# Antibody Fv design against a FlhE family flagellar protein

Target, a FlhE family flagellar protein from Hafniaceae (possibly a single domain): MGIPAGATIQDVVWRYQLLNPAPAGLAVQLCSPQRCFWLDSANGQSSALQGESAASPLTMTLQIPGKGVIYPPVRVVSQQVIVNYR

Starting Fv: VH: QVQLVESGGGVVQPGRSLRLSCAASGFTLRFYDMHWVRQAPGKGLEWVAVMRALGGETDYVDSVKGRFTISRDNSKNTLYLQMNRLRAEDTAVYYCARSQSFLPPRDHRYGRYGMDVWGQGTTVTVSS VL: DIQMTQSPSSLSASVGDRVTITCRASQGISNGLGWYQQKPGKAPKRLIYAASRLSSGVPSRFSGSGSGTEFTLTISSVQPEDFVTYYCLQAYSYPFTFGGGTKVEIK

Predicted complex (target, then binder):
Amino acid sequence: MGIPAGATIQDVVWRYQLLNPAPAGLAVQLCSPQRCFWLDSANGQSSALQGESAASPLTMTLQIPGKGVIYPPVRVVSQQVIVNYR
Amino acid sequence: QVQLVESGGGVVQPGRSLRLSCAASGFTLRFYDMHWVRQAPGKGLEWVAVMRALGGETDYVDSVKGRFTISRDNSKNTLYLQMNRLRAEDTAVYYCARSQSFLPPRDHRYGRYGMDVWGQGTTVTVSS
Amino acid sequence: DIQMTQSPSSLSASVGDRVTITCRASQGISNGLGWYQQKPGKAPKRLIYAASRLSSGVPSRFSGSGSGTEFTLTISSVQPEDFVTYYCLQAYSYPFTFGGGTKVEIK
Repeated sequence: MGIPAGATIQDVVWRYQLLNPAPAGLAVQLCSPQRCFWLDSANGQSSALQGESAASPLTMTLQIPGKGVIYPPVRVVSQQVIVNYR
Repeated sequence: QVQLVESGGGVVQPGRSLRLSCAASGFTLRFYDMHWVRQAPGKGLEWVAVMRALGGETDYVDSVKGRFTISRDNSKNTLYLQMNRLRAEDTAVYYCARSQSFLPPRDHRYGRYGMDVWGQGTTVTVSS
Repeated sequence: DIQMTQSPSSLSASVGDRVTITCRASQGISNGLGWYQQKPGKAPKRLIYAASRLSSGVPSRFSGSGSGTEFTLTISSVQPEDFVTYYCLQAYSYPFTFGGGTKVEIK
């Protein structure tokens, strides 16, 4: 179903799964084109992007700040983002 | 449930030190910007300090720079305010507060959201 | 630092009145403005963030408007529990700064 023109985000619900337990220091961010915020768990809900276009592409980025090589590799089994809009 | 509880207030003489604590529950403290806000008796609110999420960058109101240090212990999910060389004008109720942290801006046109969760405050009285 | 000028410092109203409180920023702050309510002896409570967005659990009689340098909190029909103090907060850049406050008193 298409997103109505002019619809705005109310909140987002996310979930991601890793193949291995999360490495120490893992930080995961969810970004709209305008701003990023930290995810404080593998699943959750936030209104941090409220008011942005519901058509905005959202990206999820996993990182360990200050490391060049992750060992063992962080492998994502699944990820899902649900955008609730009005 | 998301909660902040301050402790460590008391009555101290000018020039002395005091450390405030703020225990967080229901959320992981290092992913949020954490603040201290104070209110002198009968006066308005004054923002005092912030510790930003993850990297822990700090900022302070000018009147406390060099005297106050904000810090955190992520293993205890607790925020601190070390207050040195206390003055009578530091007398206030001190609140701990949380705000949504945004990563370094992709676009400077957007503001931050301010503080959504507050503790009930702890009182510091600086009196000879 | 960004200074916030809040007006009026106090006002009187009757239950059911429309109340308007204004904050002006010393420089542009985009939508980085929040409104807070504080009851005597209690911690502040956020009413509005991002200039116009209602915080969860806040009654719809509260609304915020403005951007840039001029911002307004409106209470469309003031209720008995609304006769307390209100603050605006500049949340565009650190250090954050509060307005001086507005005490809303019963007439």

The site centres on the target's R35–W38 strand, together with A27 and the loop residues L26, Q34, D40, A48 and Q50. Heavy chain (HC) loops make most of the contacts, while the light chain (LC) meets the target around Q50. Numbering is sequential along each chain. All structures and outcomes here come from computation, with no experimental measurement.

## HC F102G

HC F102, in CDR-H3, rests against target R35, F37 and A48. Changing it to glycine sharply decreases predicted affinity, and the model no longer places the Fv reliably. Losing the ring probably empties a central patch of the interface.

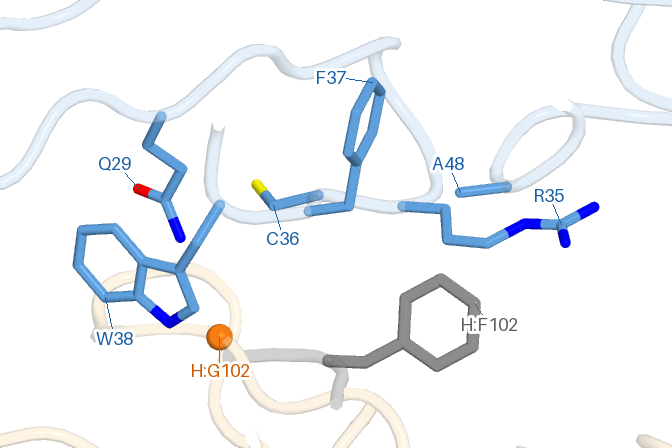
HC F102G near target R35, F37 and A48, with the old side chain in gray, the new one in orange and target residues in blue. Dashes in these pictures mark polar contacts in a single prediction; the text goes by what most predictions agree on, which may be fewer bonds.

## HC P104Y

HC P104, also in CDR-H3, has no consistent target contact. With tyrosine here, predicted affinity decreases and the binding mode becomes uncertain. This version of the loop may depend on proline's rigidity, though the contacts offer no explanation.

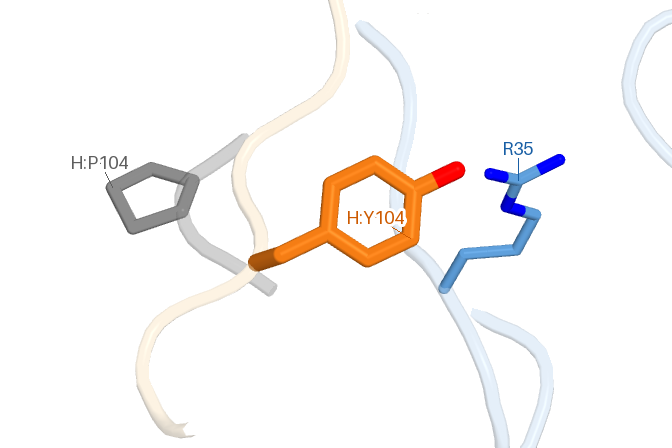
HC P104Y overlaid on the parent's pose, beside target R35.

## HC F27L

HC F27, in CDR-H1, only grazes target D40. Leucine leaves predicted affinity essentially unchanged. It makes no lasting contact, suggesting that the ring adds little to the interface. The starting Fv remains the parent sequence.

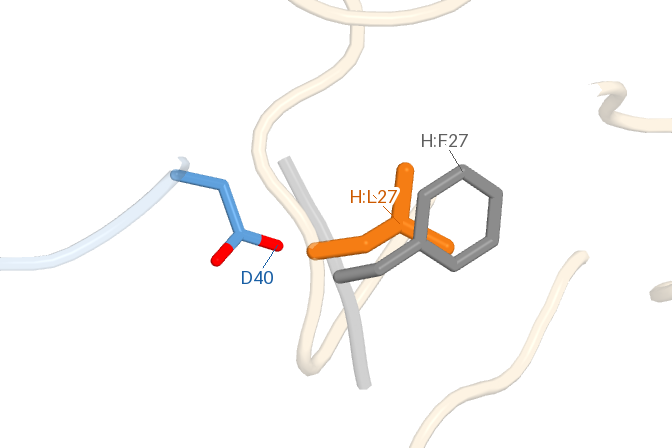
HC F27L near target D40.

## HC L103V and LC Y49F

HC L103, in CDR-H3, forms a backbone-to-backbone hydrogen bond with target C36 and lies against C36 and W38. LC Y49, a framework residue, hydrogen-bonds to target Q50. Together, the mutations increase predicted affinity, and both enter the parent sequence.

HC V103 keeps the backbone bond and the W38 contact, while LC F49, lacking the hydroxyl, just brushes Q50. Valine favors an extended backbone, which may suit pairing with the target strand, but this design cannot separate the two effects.

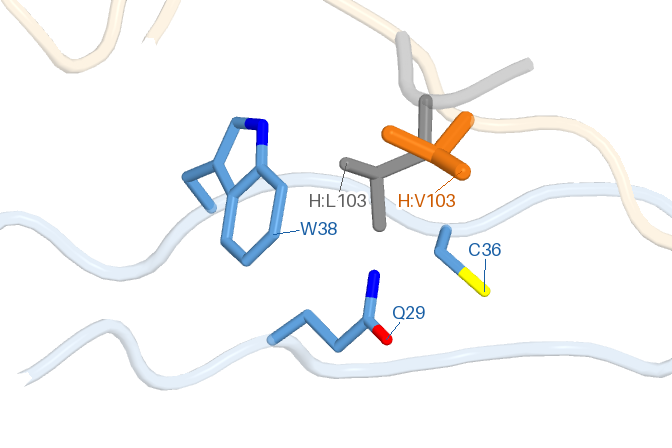
HC L103V with target Q29, C36 and W38.

## HC P104Y alongside HC V103 and LC F49

In the current parent sequence, HC P104 lightly touches target Q34, R35 and C36. This time tyrosine increases predicted affinity and is carried forward.

The new ring lies against target R35, although HC G111 loses its backbone hydrogen bond to that arginine. Aromatic rings pair well with arginine's flat, charged end. The same mutation was unfavorable earlier, so its value appears to depend on the background, perhaps on the adjacent valine.

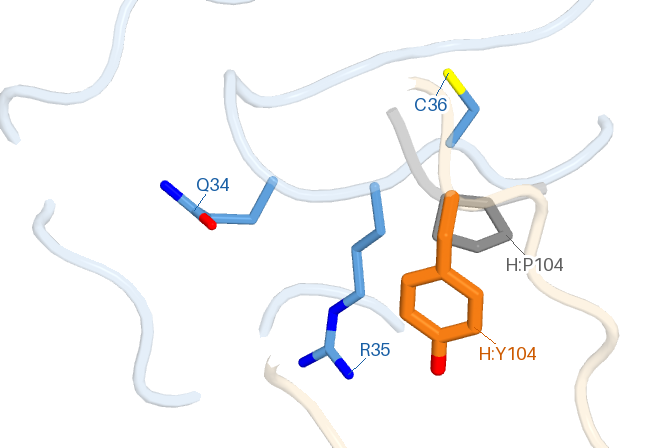
HC P104Y with target Q34, R35 and C36.

## HC A53F and HC R109K

HC A53, in CDR-H2, skims target W38, and HC R109, in CDR-H3, skims target Q34. Predicted affinity decreases steeply for this pair, and no dependable pose emerges. Crowding by phenylalanine near W38 is plausible, but the lysine could also contribute.

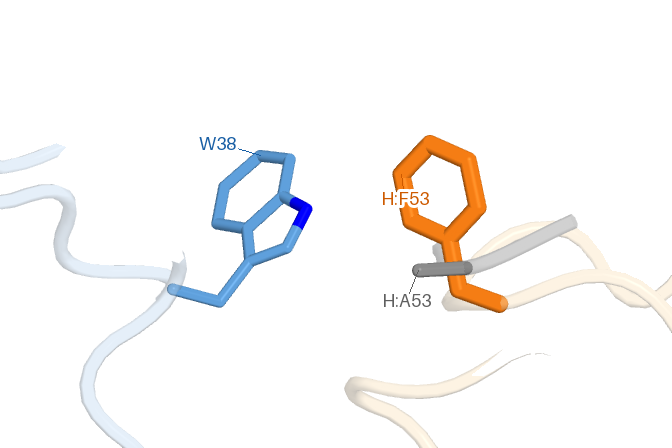
HC A53F beside target W38.

## HC F102L

This design puts leucine in place of the HC F102 ring that covers target R35, F37 and A48. The result is a large decrease in predicted affinity.

Leucine makes only glancing contact with target C36, F37 and A48, and HC Y110 loses its packing against target R35 and E52. Since glycine also fares badly, the patch seems to need a broad aromatic surface, with hydrophobicity alone insufficient.

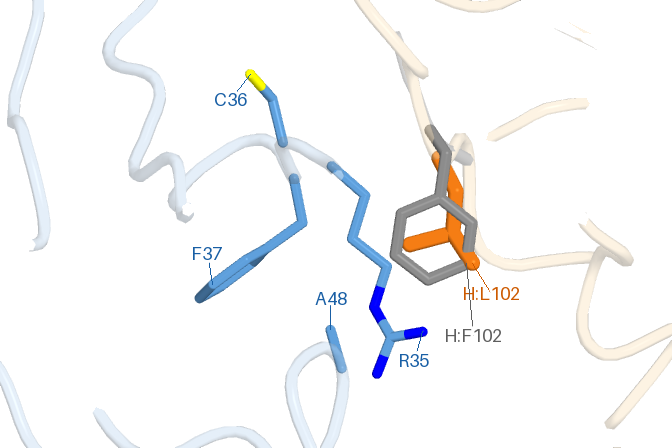
HC F102L with target R35, C36, F37 and A48.

## HC F27M and HC Y110F

HC F27 now has no regular target contact, whereas HC Y110, in CDR-H3, sits against target Q34, R35 and E52. Predicted affinity holds about steady, and the parent sequence is retained.

HC M27 stays off the target, and HC F110 keeps only the Q34 contact. The tyrosine hydroxyl looks dispensable, unless the two mutations offset each other.

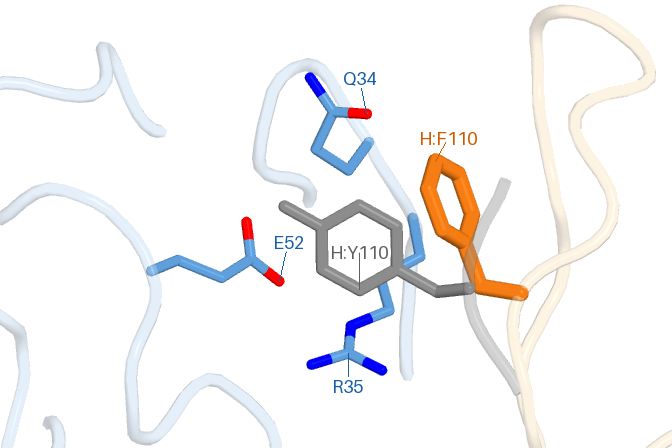
HC Y110F with target Q34, R35 and E52.

## HC L54V

HC L54, in CDR-H2, contacts target A27 and W38. Shortening it to valine increases predicted affinity, so this design becomes the parent sequence.

Valine keeps those contacts and adds target P65. Elsewhere, HC R30 gains a hydrogen bond to the backbone of target G25, while HC P105 loses its packing on target C36. The compact side chain may let the Fv settle more closely on this hydrophobic patch.

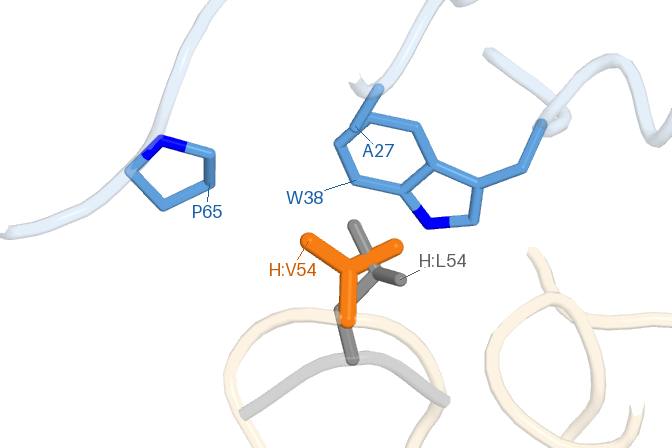
HC L54V with target A27, W38 and P65.

## HC F31H and HC Y110R

HC F31, in CDR-H1, nestles against target A27, W38 and D40, and HC Y110 against target Q34, R35 and E52. Mutating both greatly decreases predicted affinity and leaves the pose unresolved. Histidine offers a smaller, more polar ring, and arginine brings positive charge near target R35. Either could be responsible.

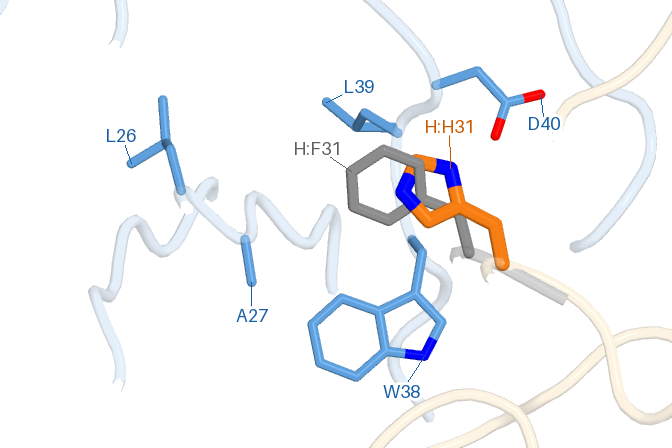
HC F31H with target A27, W38 and D40.

## HC V103L

HC V103 bonds to the backbone of target C36 and touches target W38. Restoring leucine decreases predicted affinity.

Both interactions persist, but HC P105 loses its packing against target Q34, suggesting a subtle shift of the loop. This reversion isolates a benefit of valine in the current background. The effect of LC Y49F alone remains unknown.

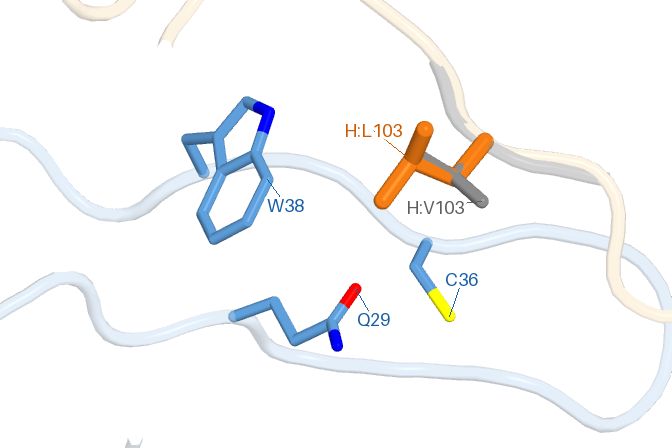
HC V103L with target Q29, C36 and W38.

## HC F31K

Here lysine alone replaces HC F31, the ring against target A27, W38 and D40. Predicted affinity decreases markedly, with no trustworthy placement of the Fv. Any attraction to D40 apparently cannot replace the lost hydrophobic packing, a reading that also fits the histidine design.

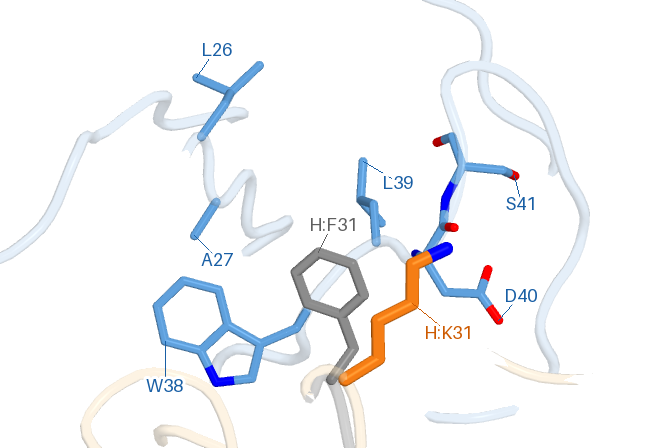
HC F31K overlaid on the parent's pose, near target A27, W38 and D40.

## HC S101P

HC S101, in CDR-H3, makes faint contact with target C36, F37 and W38. Proline causes a severe decrease in predicted affinity, and the model finds no convincing pose. Its ring may crowd the target strand or distort the backbone leading into HC F102 and V103.

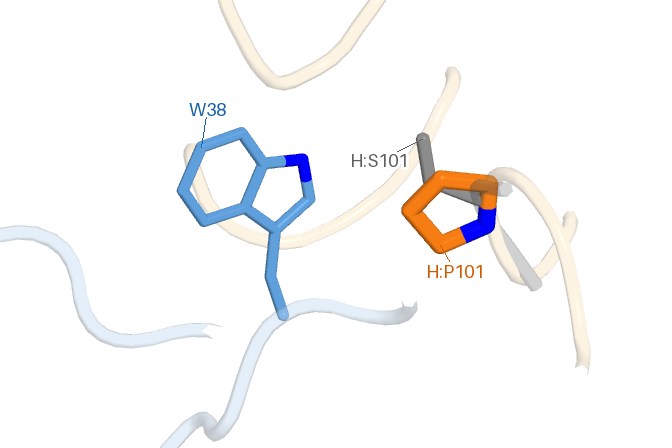
HC S101P overlaid on the parent's pose, beside target W38.

## HC Y32F and HC S101W

HC Y32, in CDR-H1, hydrogen-bonds to target D40, while HC S101 just reaches target C36, F37 and W38. Predicted affinity decreases heavily, and the complex cannot be modelled with confidence. Phenylalanine cannot make the D40 bond, and tryptophan may be too large for the space, but their effects are not separable.

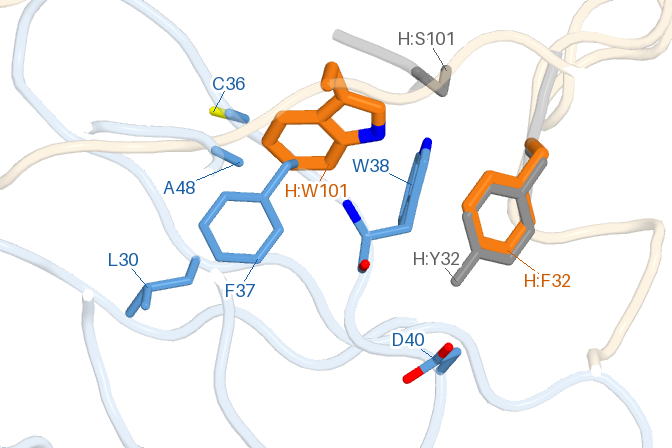
HC S101W and HC Y32F overlaid on the parent's pose, with target C36, F37, W38 and D40.

## HC A53L

HC A53 has only marginal contact with target W38. With leucine, predicted affinity decreases drastically and the pose is again uncertain. Taken with the phenylalanine design, this suggests there is little room at this position.

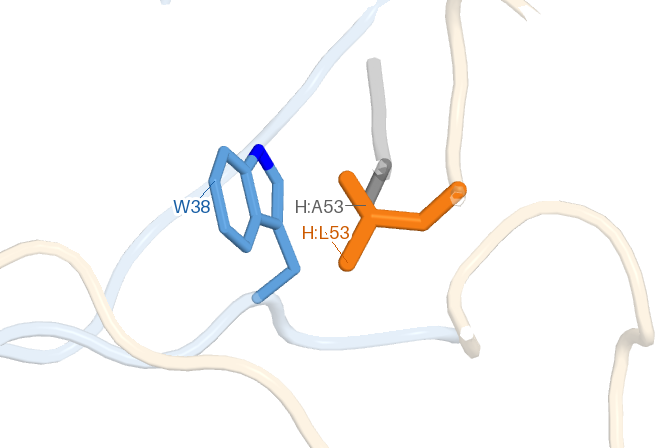
HC A53L beside target W38.

## Final design

The best design carries HC L54V, HC L103V, HC P104Y and LC Y49F. Its interface is modelled confidently, and its predicted affinity is far higher than that of the starting Fv.

Final Fv: VH: QVQLVESGGGVVQPGRSLRLSCAASGFTLRFYDMHWVRQAPGKGLEWVAVMRAVGGETDYVDSVKGRFTISRDNSKNTLYLQMNRLRAEDTAVYYCARSQSFVYPRDHRYGRYGMDVWGQGTTVTVSS VL: DIQMTQSPSSLSASVGDRVTITCRASQGISNGLGWYQQKPGKAPKRLIFAASRLSSGVPSRFSGSGSGTEFTLTISSVQPEDFVTYYCLQAYSYPFTFGGGTKVEIK

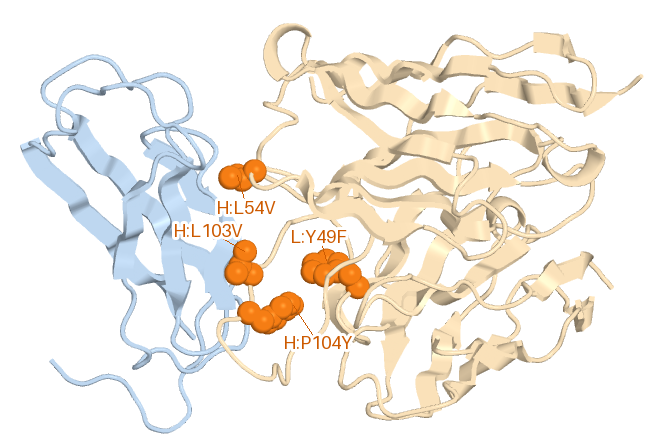
The final complex, with the target in pale blue, the Fv in pale orange and mutated side chains as orange spheres.

## What this target wants from a binder

The predictions favor phenylalanine at HC 102, over target R35, F37 and A48, and at HC 31, against target A27 and W38. They prefer valine to leucine at HC 54 and at HC 103, whose backbone pairs with target C36. Tyrosine at HC 104, against target R35, helps once HC V103 and LC F49 are present.

Hydrogen bonds surround this core: HC R30 to the target G25 and L26 backbone, HC Y32 to target D40, HC Y113 to target R35 and A48, and LC R53 to target Q50. Their individual contributions are untested.

The predictions disfavor losing the ring at HC 102, lysine at HC 31, bulk at HC 53 and proline at HC 101. Small residues look safest at those last two positions, even though they scarcely touch the target. HC 27, by contrast, appears to tolerate other hydrophobic side chains.